Client: We have a target, an AMP-binding enzyme from Microbacteriaceae, and an antibody Fv to improve against it. HC is the heavy variable domain and LC the light; residues are numbered sequentially along each chain.
Target sequence: MERALASLPGCEACCAVALPDSKLGSIVAVVVEGDADALPTKAQMLGHLRAHLAPQFVPHRLYRAQLLPRTAGGKIRRAAVLDLVTAGEAVRL
Starting Fv: VH: QVQLVQSGAEVRKPGASTKVSCKASGYSFTDHAIHWVRQAPGQGLEWMGIIVPYDGSATYAQKLQGRVTMTRDTSTSTVYMELSSLRSEDTAVYYCARIHQEEEGKKRVEDYWGQGTLVTVSS VL: QSVLTQPSSVSGTPGQRVTISCSGSSSNIGRLNVNWYQQLPGTAPKLLIYGNNKRASGVPDRFSGSKSGTSASLAISGLQSEDEADYYCAAQDLSLRASVFGGGTKLTVL

A model of the two together, with the target as the first chain:
Amino acid sequence: MERALASLPGCEACCAVALPDSKLGSIVAVVVEGDADALPTKAQMLGHLRAHLAPQFVPHRLYRAQLLPRTAGGKIRRAAVLDLVTAGEAVRL
Amino acid sequence: QVQLVQSGAEVRKPGASTKVSCKASGYSFTDHAIHWVRQAPGQGLEWMGIIVPYDGSATYAQKLQGRVTMTRDTSTSTVYMELSSLRSEDTAVYYCARIHQEEEGKKRVEDYWGQGTLVTVSS
Amino acid sequence: QSVLTQPSSVSGTPGQRVTISCSGSSSNIGRLNVNWYQQLPGTAPKLLIYGNNKRASGVPDRFSGSKSGTSASLAISGLQSEDEADYYCAAQDLSLRASVFGGGTKLTVL
């Protein structure tokens, strides 16, 4: 999911997180770093993902956030991204 | 209608514990996190922590770590906040809140708060 | 001690414009969104502004938010007596891994 979306210009920084869902139990969402006017549209992101992934591997939900937290070594901290999504910091697409 | 209804006011002695409940209705309980925020008399808001009702995972404010526990009962759509080793400075109104979730293309964004629970710690 | 710094009080007369400042750091306001809450006397807080400058549902357009660097501002134009309340800024903090609030500002309408 992350590698497929990251090949779309503007979506190079992204992170997959597991979220609770009342219908499915748990879903995979992808959070993309960027502002609305700097990112591709939701439709462009989904079209790109569907072109590169089998249907069962397309994420159920997309978010954008201004910042994806990183370690000192520059790696995106998945747990910190989940914290921000849970706290309402990300915009659901 | 989304509603958060909290348990009634409590009086506790120093060193005791308190457990405040927050019953949710009008939405899918497991789909939204619940924050706990307290307010001492005449003071500002203090974030205590957040619970994810689906799996019961919680994160607590660092200054309260070790004294606070947040739990939930999905069968009653209720979250609980328990604070132990109470001190006089823990006297406050305790709020539960479901915070906003911004969604692109939608303009209606709001949050929901419980009515507050006064916990008084006096000797 | 509040992580975010607000003036303890501001005042204005009906019809005027007032602003409430909120000062933070690069671990919160500098990189993450600012939200504003209104608390009327004897009531729970209510979301007023989210995402730095967007109004929550039902909030009149005379309320506006802005952010520059590590500081944020809530502006209330056309001040009305029902605007008398306490106002809090809030943000996520990356260092504390927590939500943080300002100390609150009491707005008095004279």
């Amino acid at each position: 999911m992350e590698r497929a979306l990251a090949s779309l210009p503007g979506c190079e920084a992204c992170c997959a997180v597991a979220l609770p869902d009342s219908k499915l139990g748990s879903i995979v969402a992808v959070v993309v770093e960027g502002d609305a006017d700097a990112l591709p549209t939701k439709a462009q992101m989904l079209g790109h993902l569907r072109a590169h992934l089998a249907p069962q591997f397309v994420p159920h939900r997309l978010y954008r956030a201004q910042l994806l937290p990183r370690t000192a070594g520059g790696k995106i901290r998945r747990a910190a991204v989940l914290d921000l999504v849970t706290a309402g910091e990300a915009v659901r697409l | 209608q989304v509603q958060l209804v909290q348990s009634g006011a409590e009086v506790r002695k120093p060193g005791a514990s308190t457990k405040v409940s927050c019953k949710a209705s009008g939405y899918s309980f497991t789909d939204h996190a619940i924050h706990w925020v307290r307010q001492a008399p005449g003071q500002g808001l203090e974030w205590m922590g957040i619970i994810v009702p689906y799996d019961g995972s919680a994160t607590y404010a660092q200054k309260l770590q070790g004294r606070v526990t947040m739990t939930r009962d999905t069968s009653t759509s209720t979250v609980y906040m328990e604070l132990s080793s109470l001190r006089s400075e823990d006297t406050a109104v305790y709020y539960c809140a479901r915070i906003h979730q911004e969604e692109e293309g939608k303009k209606r964004v709001e949050d929901y708060w419980g009515q507050g629970t006064l916990v008084t710690v006096s000797s | 001690q509040s992580v975010l710094t607000q003036p303890s009080s501001v005042s204005g007369t009906p019809g005027q414009r007032v602003t409430i400042s909120c000062s933070g750091s690069s671990s919160n306001i500098g990189r993450l969104n600012v939200n504003w809450y209104q608390q009327l006397p004897g009531t729970a807080p209510k979301l007023l502004i989210y995402g730095n400058n967007k109004r929550a549902s039902g909030v009149p357009d005379r309320f506006s938010g802005s952010k520059s660097g590590t500081s944020a501002s809530l502006a209330i134009s056309g001040l009305q007596s029902e605007d008398e309340a306490d106002y809090y800024c809030a943000a996520q903090d990356l260092s504390l891994r927590a939500s943080v609030f300002g100390g609150g500002t009491k707005l008095t309408v004279l």
Where does the Fv sit?

Consultant: On a surface built from target loops around Pro20 to Ser22, Gln66 to Arg70 and Gly88 to Leu93, plus the helix carrying Asp83, Leu84, Thr86 and Ala87. HC covers the Pro20 loop, the end of that helix and the stretch from Ala90 to Leu93. LC covers the Leu67 loop, Glu89 and the helix from the Asp83 side. Bear in mind that every structure and every change in binding discussed here is a model's computation, not an experimental observation.

Client: Start with two substitutions together: HC p.Tyr54Asn in CDR-H2 and LC p.Gln92Asp in CDR-L3. How does that design do?

Consultant: It is predicted to bind far worse than the starting design, which remains the running best. HC Tyr54 lies against target Pro20 and Gly25 and hydrogen-bonds to the backbone of Gly25; LC Gln92 rests on Leu84 and Ala87. With both changed, the model no longer places the Fv reliably, so there are no trustworthy new contacts to read. A charged Asp probably suits the nonpolar Leu84 and Ala87 poorly, but the pair cannot be separated.

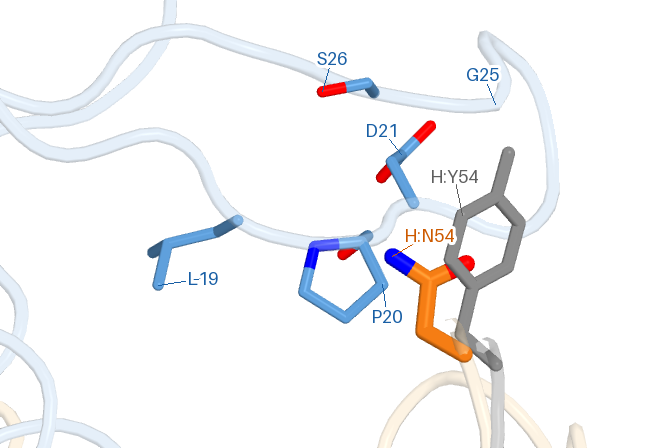
HC p.Tyr54Asn modelled onto the earlier pose, with the old side chain in gray, the new one in orange and target residues, including Pro20 and Gly25, in blue. Throughout, dashed lines are the polar contacts of just the one model drawn; the text follows the consensus of the predictions, so the two can differ.

Client: Next, LC p.Leu32Pro in CDR-L1 with LC p.Arg97Ile in CDR-L3?

Consultant: Predicted binding is far weaker, and neither substitution is kept. LC Leu32 touches target Leu67 and Glu89. LC Arg97 forms a salt bridge with Asp83, although it also sits near Arg77, a like charge. The variant's pose is too uncertain to show what replaces these contacts. Uncharged Ile cannot maintain the salt bridge, which may be part of the loss; the share due to Pro32 is unknown.

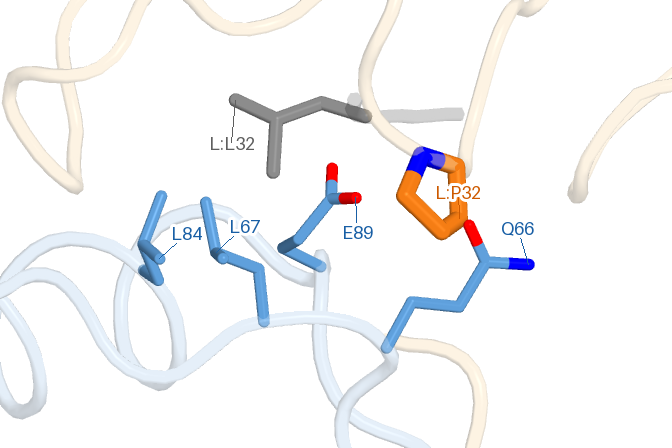
LC p.Leu32Pro modelled onto the earlier pose, near target Gln66, Leu67, Leu84 and Glu89.

Client: And HC p.Ala33Tyr in CDR-H1 combined with LC p.Asn33Gly in CDR-L1?

Consultant: This design, too, is predicted to bind much worse, so the starting Fv is still the running best. HC Ala33 only grazes target Thr86, whereas LC Asn33 is busy: it hydrogen-bonds to Gln66 and Glu89 and also contacts Glu89 through its backbone. No dependable pose emerges for the pair. Gly has no side chain to replace the polar contacts of Asn, a likely cost, though the large Tyr on HC may matter as well.

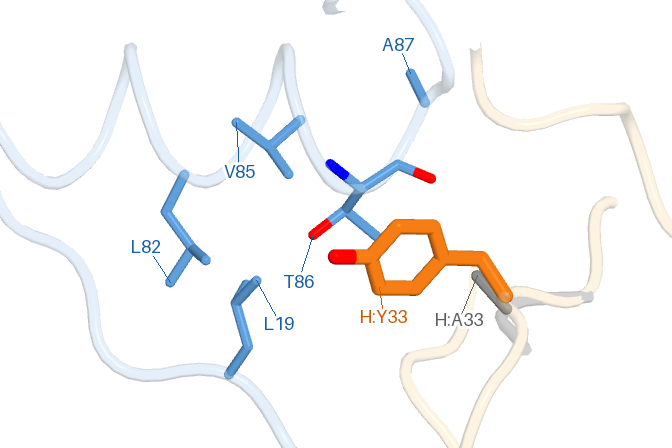
HC p.Ala33Tyr modelled onto the earlier pose, near target Val85, Thr86 and Ala87.

Client: What if LC position 33 takes a long, charged side chain instead: LC p.Asn33Arg, together with HC p.His100Thr in CDR-H3?

Consultant: The model expects a large loss of binding, and both substitutions are dropped. HC His100 makes only slight contact with target Gly88, while LC Asn33 has the Gln66 and Glu89 hydrogen bonds just described. The new arrangement cannot be resolved with confidence. Charge alone does not account for the result, since Arg could in principle pair with Glu89; the contacts leave it unexplained.

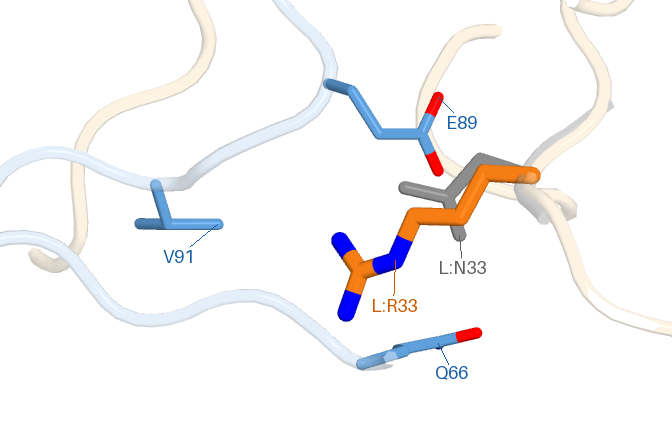
LC p.Asn33Arg modelled onto the earlier pose, near target Gln66, Glu89 and Val91.

Client: Now a single substitution, LC p.Arg31Phe in CDR-L1?

Consultant: On its own it is predicted to weaken binding severely, so Arg31 stays. In the running best, Arg31 lies against target Leu67. Phe is nonpolar and might be expected to suit a leucine, yet the model finds no pose it trusts. The listed contacts do not say why.

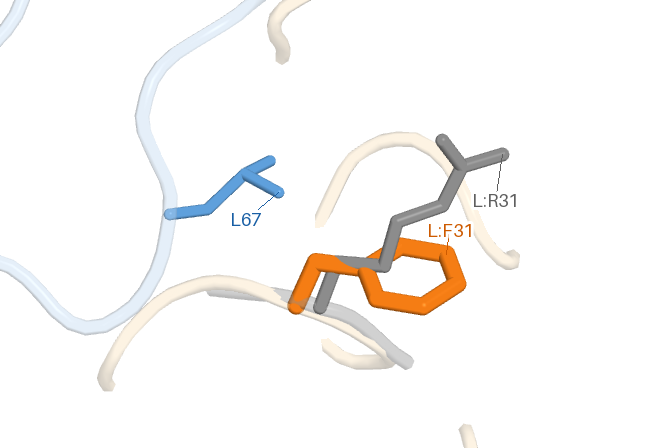
LC p.Arg31Phe modelled onto the earlier pose, beside target Leu67.

Client: HC p.Glu102Pro, in the middle of CDR-H3?

Consultant: Much weaker predicted binding again, and Glu102 is retained. That residue contacts target Val91 and pairs backbone to backbone with Arg92. The Pro variant has no reliably predicted interface. Proline is stiff and lacks a backbone N–H, so it plausibly disturbs this pairing.

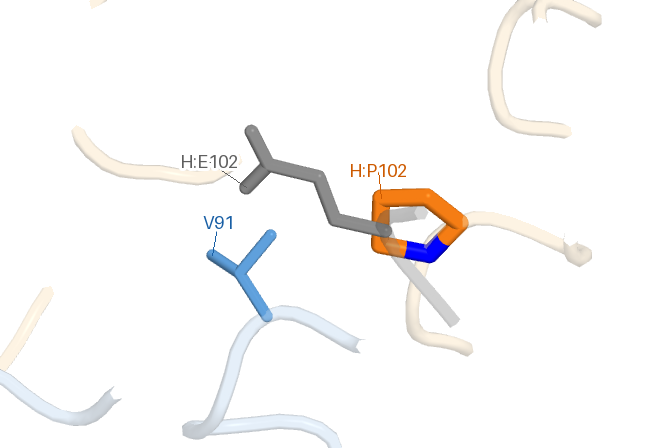
HC p.Glu102Pro modelled onto the earlier pose, beside target Val91.

Client: Take two HC substitutions, p.Tyr54Phe in CDR-H2 and p.Ile99Thr in CDR-H3?

Consultant: Together they are predicted to strengthen binding, and this design becomes the running best. Phe54 gives up the hydrogen bond to the backbone of target Gly25 but keeps its contacts with Pro20 and Gly25 and adds Asp21. Thr99 still rests on Ala87, as Ile did. Elsewhere, LC Asn35 gains a hydrogen bond to Glu89 and the backbone of LC Leu94 gains one to Arg77, while HC Ser28 and Asp31 lose contacts with Ser22, and LC Leu32 leaves Leu67. The nonpolar Phe ring probably suits Pro20, but the two substitutions' effects cannot be told apart.

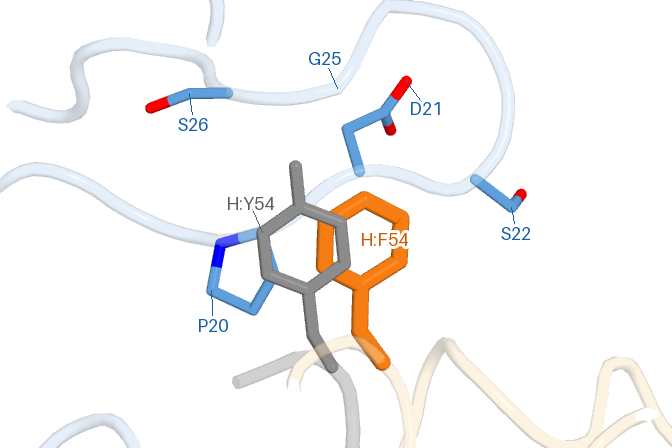
HC p.Tyr54Phe near target Pro20, Asp21, Ser22 and Gly25.

Client: On that design, HC p.Glu102Met with LC p.Arg31Phe?

Consultant: Predicted binding falls sharply, and neither is carried forward. At stake are Glu102's contact with target Val91, its backbone pairing with Arg92, and Arg31's contact with Leu67. No pose is predicted with confidence. Phe31 was already very costly alone, in the starting design, so it may account for much of this; what Met102 contributes cannot be read.

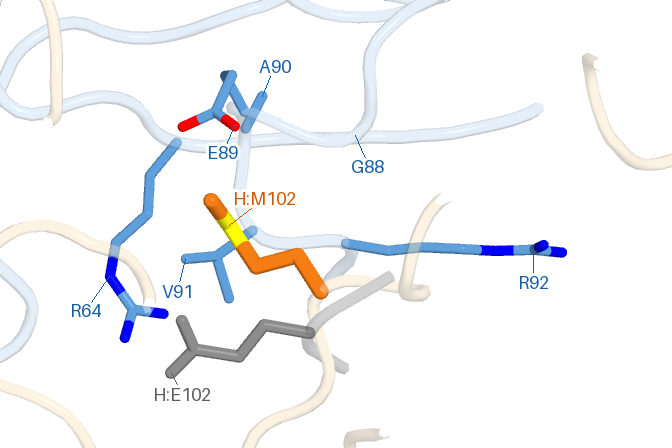
HC p.Glu102Met modelled onto the earlier pose, near target Glu89, Ala90, Val91 and Arg92.

Client: Two in CDR-L3, then: LC p.Gln92Tyr and LC p.Leu94Gln?

Consultant: This pair is predicted to bind better and is the new running best. Where Gln92 touched target Leu84 and Ala87, Tyr92 covers Ala80, Asp83 and Leu84 and hydrogen-bonds to Asp83. Gln94 keeps Pro69, reaches Arg77 and hydrogen-bonds to the backbone of Arg70, though the backbone bond from position 94 to Arg77 goes. Nearby, LC Arg31 gains a salt bridge with Glu33 and a hydrogen bond to the backbone of Leu68, and HC Ile50 reaches Ala87; LC Asn33 loses its hydrogen bond to Glu89, and LC Leu32 its contact with Leu84. Tyr probably helps by being both aromatic and polar, but this design does not isolate it from Gln94.

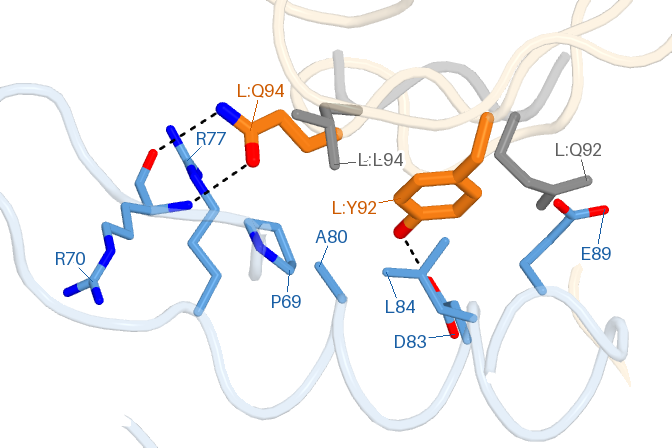
LC p.Gln92Tyr and LC p.Leu94Gln near target Pro69, Arg70, Arg77, Ala80, Asp83 and Leu84.

Client: Back to CDR-H2, where position 54 is now Phe. What does HC p.Phe54Ala do?

Consultant: It is predicted to strengthen binding further, so Ala54 is kept in a new running best. The small side chain still touches target Pro20 and Asp21 but gives up Ser22 and Gly25. In exchange, HC Thr30 now contacts and hydrogen-bonds to Ser22, and HC Val52 settles against Pro20. A likely reading is that a smaller residue here leaves room for its neighbors.

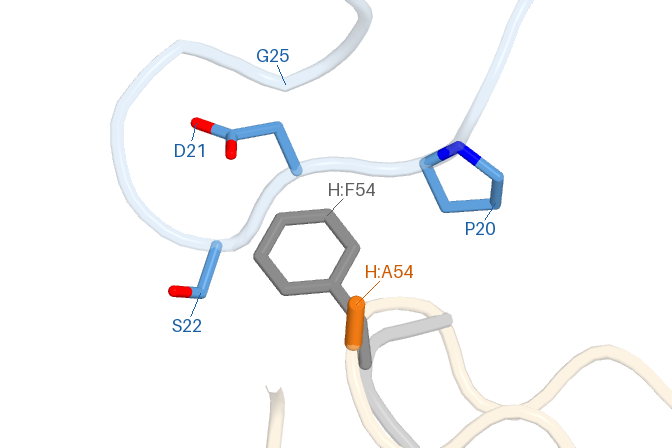
HC p.Phe54Ala near target Pro20, Asp21, Ser22 and Gly25.

Client: And HC p.Thr99Val in CDR-H3?

Consultant: Predicted binding is essentially unchanged, so the running best keeps Thr99. Both side chains rest on target Ala87. They are similar in size, and the Thr hydroxyl has no listed partner on the target, which fits the lack of a difference.

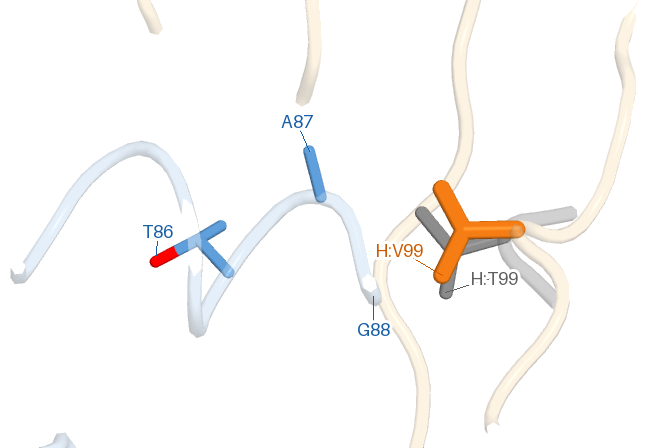
HC p.Thr99Val near target Thr86, Ala87 and Gly88.

Client: LC p.Tyr92Gly, removing the CDR-L3 side chain altogether?

Consultant: Predicted binding is weaker, and Tyr92 stays. Gly92 has no lasting contact with the target, so the coverage of Ala80, Asp83 and Leu84 disappears along with the hydrogen bond to Asp83. LC Asn33 regains a hydrogen bond to Glu89 and LC Arg97 touches Asp83 more closely, but LC Arg31 loses its salt bridge with Glu33 and its contact with Leu67, and HC Ile50 lets go of Ala87. As a lone substitution, it suggests the Tyr side chain does real work here.

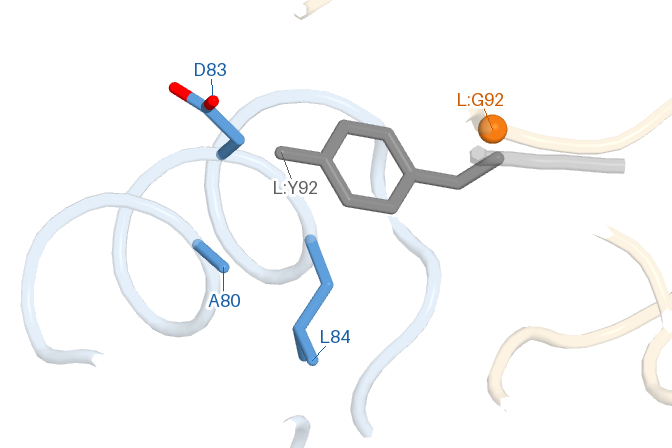
LC p.Tyr92Gly near target Ala80, Asp83 and Leu84.

Client: In CDR-L1, LC p.Leu32Tyr?

Consultant: This one is predicted to bind worse, and Leu32 is retained. Tyr32 actually touches more of the target, adding Leu84 to Pro69, and the backbone of LC Gln94 gains a hydrogen bond to Arg77. The losses fall on neighboring LC Arg31: its salt bridge with Glu33 and its hydrogen bond to the backbone of Leu68. The bulkier ring may be displacing Arg31.

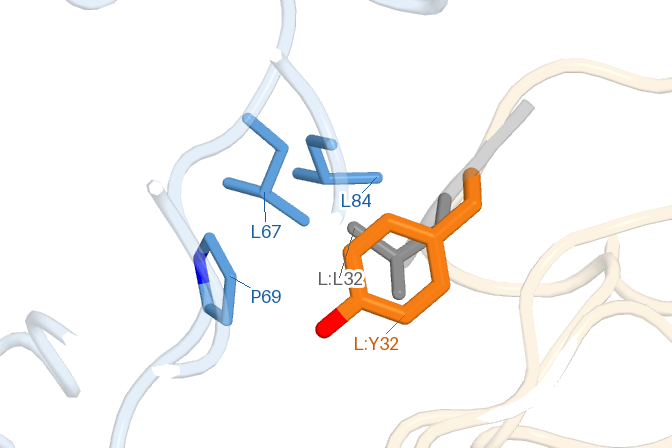
LC p.Leu32Tyr near target Leu67, Pro69 and Leu84.

Client: HC p.Glu102Arg together with LC p.Arg31Phe?

Consultant: A severe loss of binding is predicted, and the running best does not change. Arg31 now has more to lose: the salt bridge with target Glu33, the hydrogen bond to the backbone of Leu68, and contacts with Leu67 and Arg70. Phe cannot form that salt bridge, a probable part of the cost. Arg102 replaces a residue that touches Val91 and pairs with Arg92, but its own effect is hidden, and the pose is again unreliable.

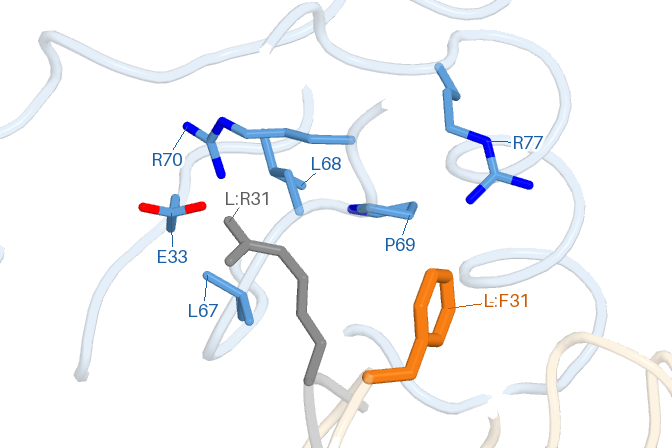
LC p.Arg31Phe near target Glu33, Leu67, Leu68, Pro69, Arg70 and Arg77.

Client: Finally, HC p.Val52Pro in CDR-H2 with LC p.Arg97Lys in CDR-L3?

Consultant: The pair is predicted to bind far worse, and both are rejected. Val52 rests on target Pro20, and Arg97 holds the salt bridge with Asp83. Lys carries the same charge as Arg, so charge does not explain the drop, and without a dependable pose the contacts cannot show which substitution is responsible.

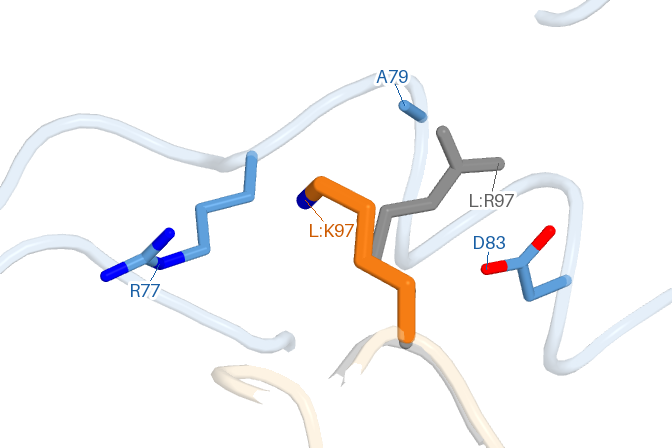
LC p.Arg97Lys modelled onto the earlier pose, near target Arg77, Ala79 and Asp83.

Client: So which design stands at the end?

Consultant: The one carrying HC p.Tyr54Ala and p.Ile99Thr with LC p.Gln92Tyr and p.Leu94Gln. It is predicted to bind far better than the starting Fv, with a confidently modelled interface.
Final Fv: VH: QVQLVQSGAEVRKPGASTKVSCKASGYSFTDHAIHWVRQAPGQGLEWMGIIVPADGSATYAQKLQGRVTMTRDTSTSTVYMELSSLRSEDTAVYYCARTHQEEEGKKRVEDYWGQGTLVTVSS VL: QSVLTQPSSVSGTPGQRVTISCSGSSSNIGRLNVNWYQQLPGTAPKLLIYGNNKRASGVPDRFSGSKSGTSASLAISGLQSEDEADYYCAAYDQSLRASVFGGGTKLTVL

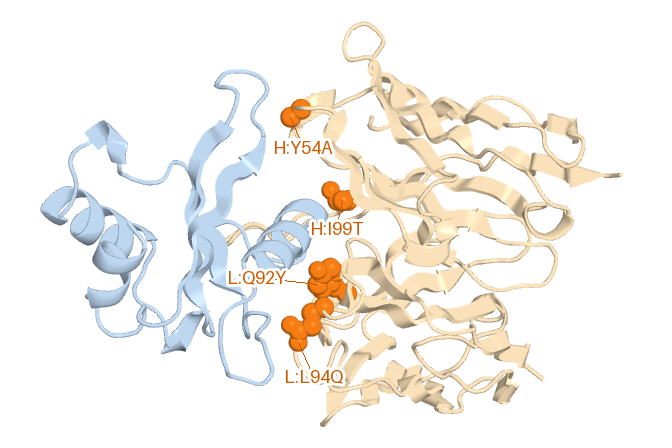
The whole final complex, with the target in pale blue, the binder in pale orange and the side chains that differ from the start as orange spheres.

Client: What does this target want from a binder?

Consultant: Near target Pro20, the predictions favor a small nonpolar residue at HC 54, with Val52 and Thr30 close by; Ala betters Phe there, while Asn was seen only in a failed pair. Against Ala87, HC 99 can be Thr or Val with little difference. Along Ala90 to Leu93, keep HC Glu102 and its backbone pairing: Pro is predicted to be very costly, while Met and Arg were tried only beside the damaging LC Phe31. HC Glu104, with its salt bridge to Arg64, was never varied.

On LC, position 31 favors Arg, which reaches Glu33 and the Leu67 loop; Phe fails there every time. Position 32 favors Leu over the bulkier Tyr. Position 33 is best left as Asn, facing Glu89, although Gly and Arg were each tested alongside an HC substitution. Position 92 wants an aromatic residue that can also hydrogen-bond, as Tyr does with Asp83; Gly gives that up, and Asp looks risky. Gln94 suits the polar surroundings of Arg70 and Arg77, but its benefit came together with Tyr92. Arg97 is worth keeping for its salt bridge with Asp83, with the caution that Ile and Lys were only ever tried in pairs. Above all, the predictions favor judging a substitution by what it does to its neighbors, not only by how much target it touches itself.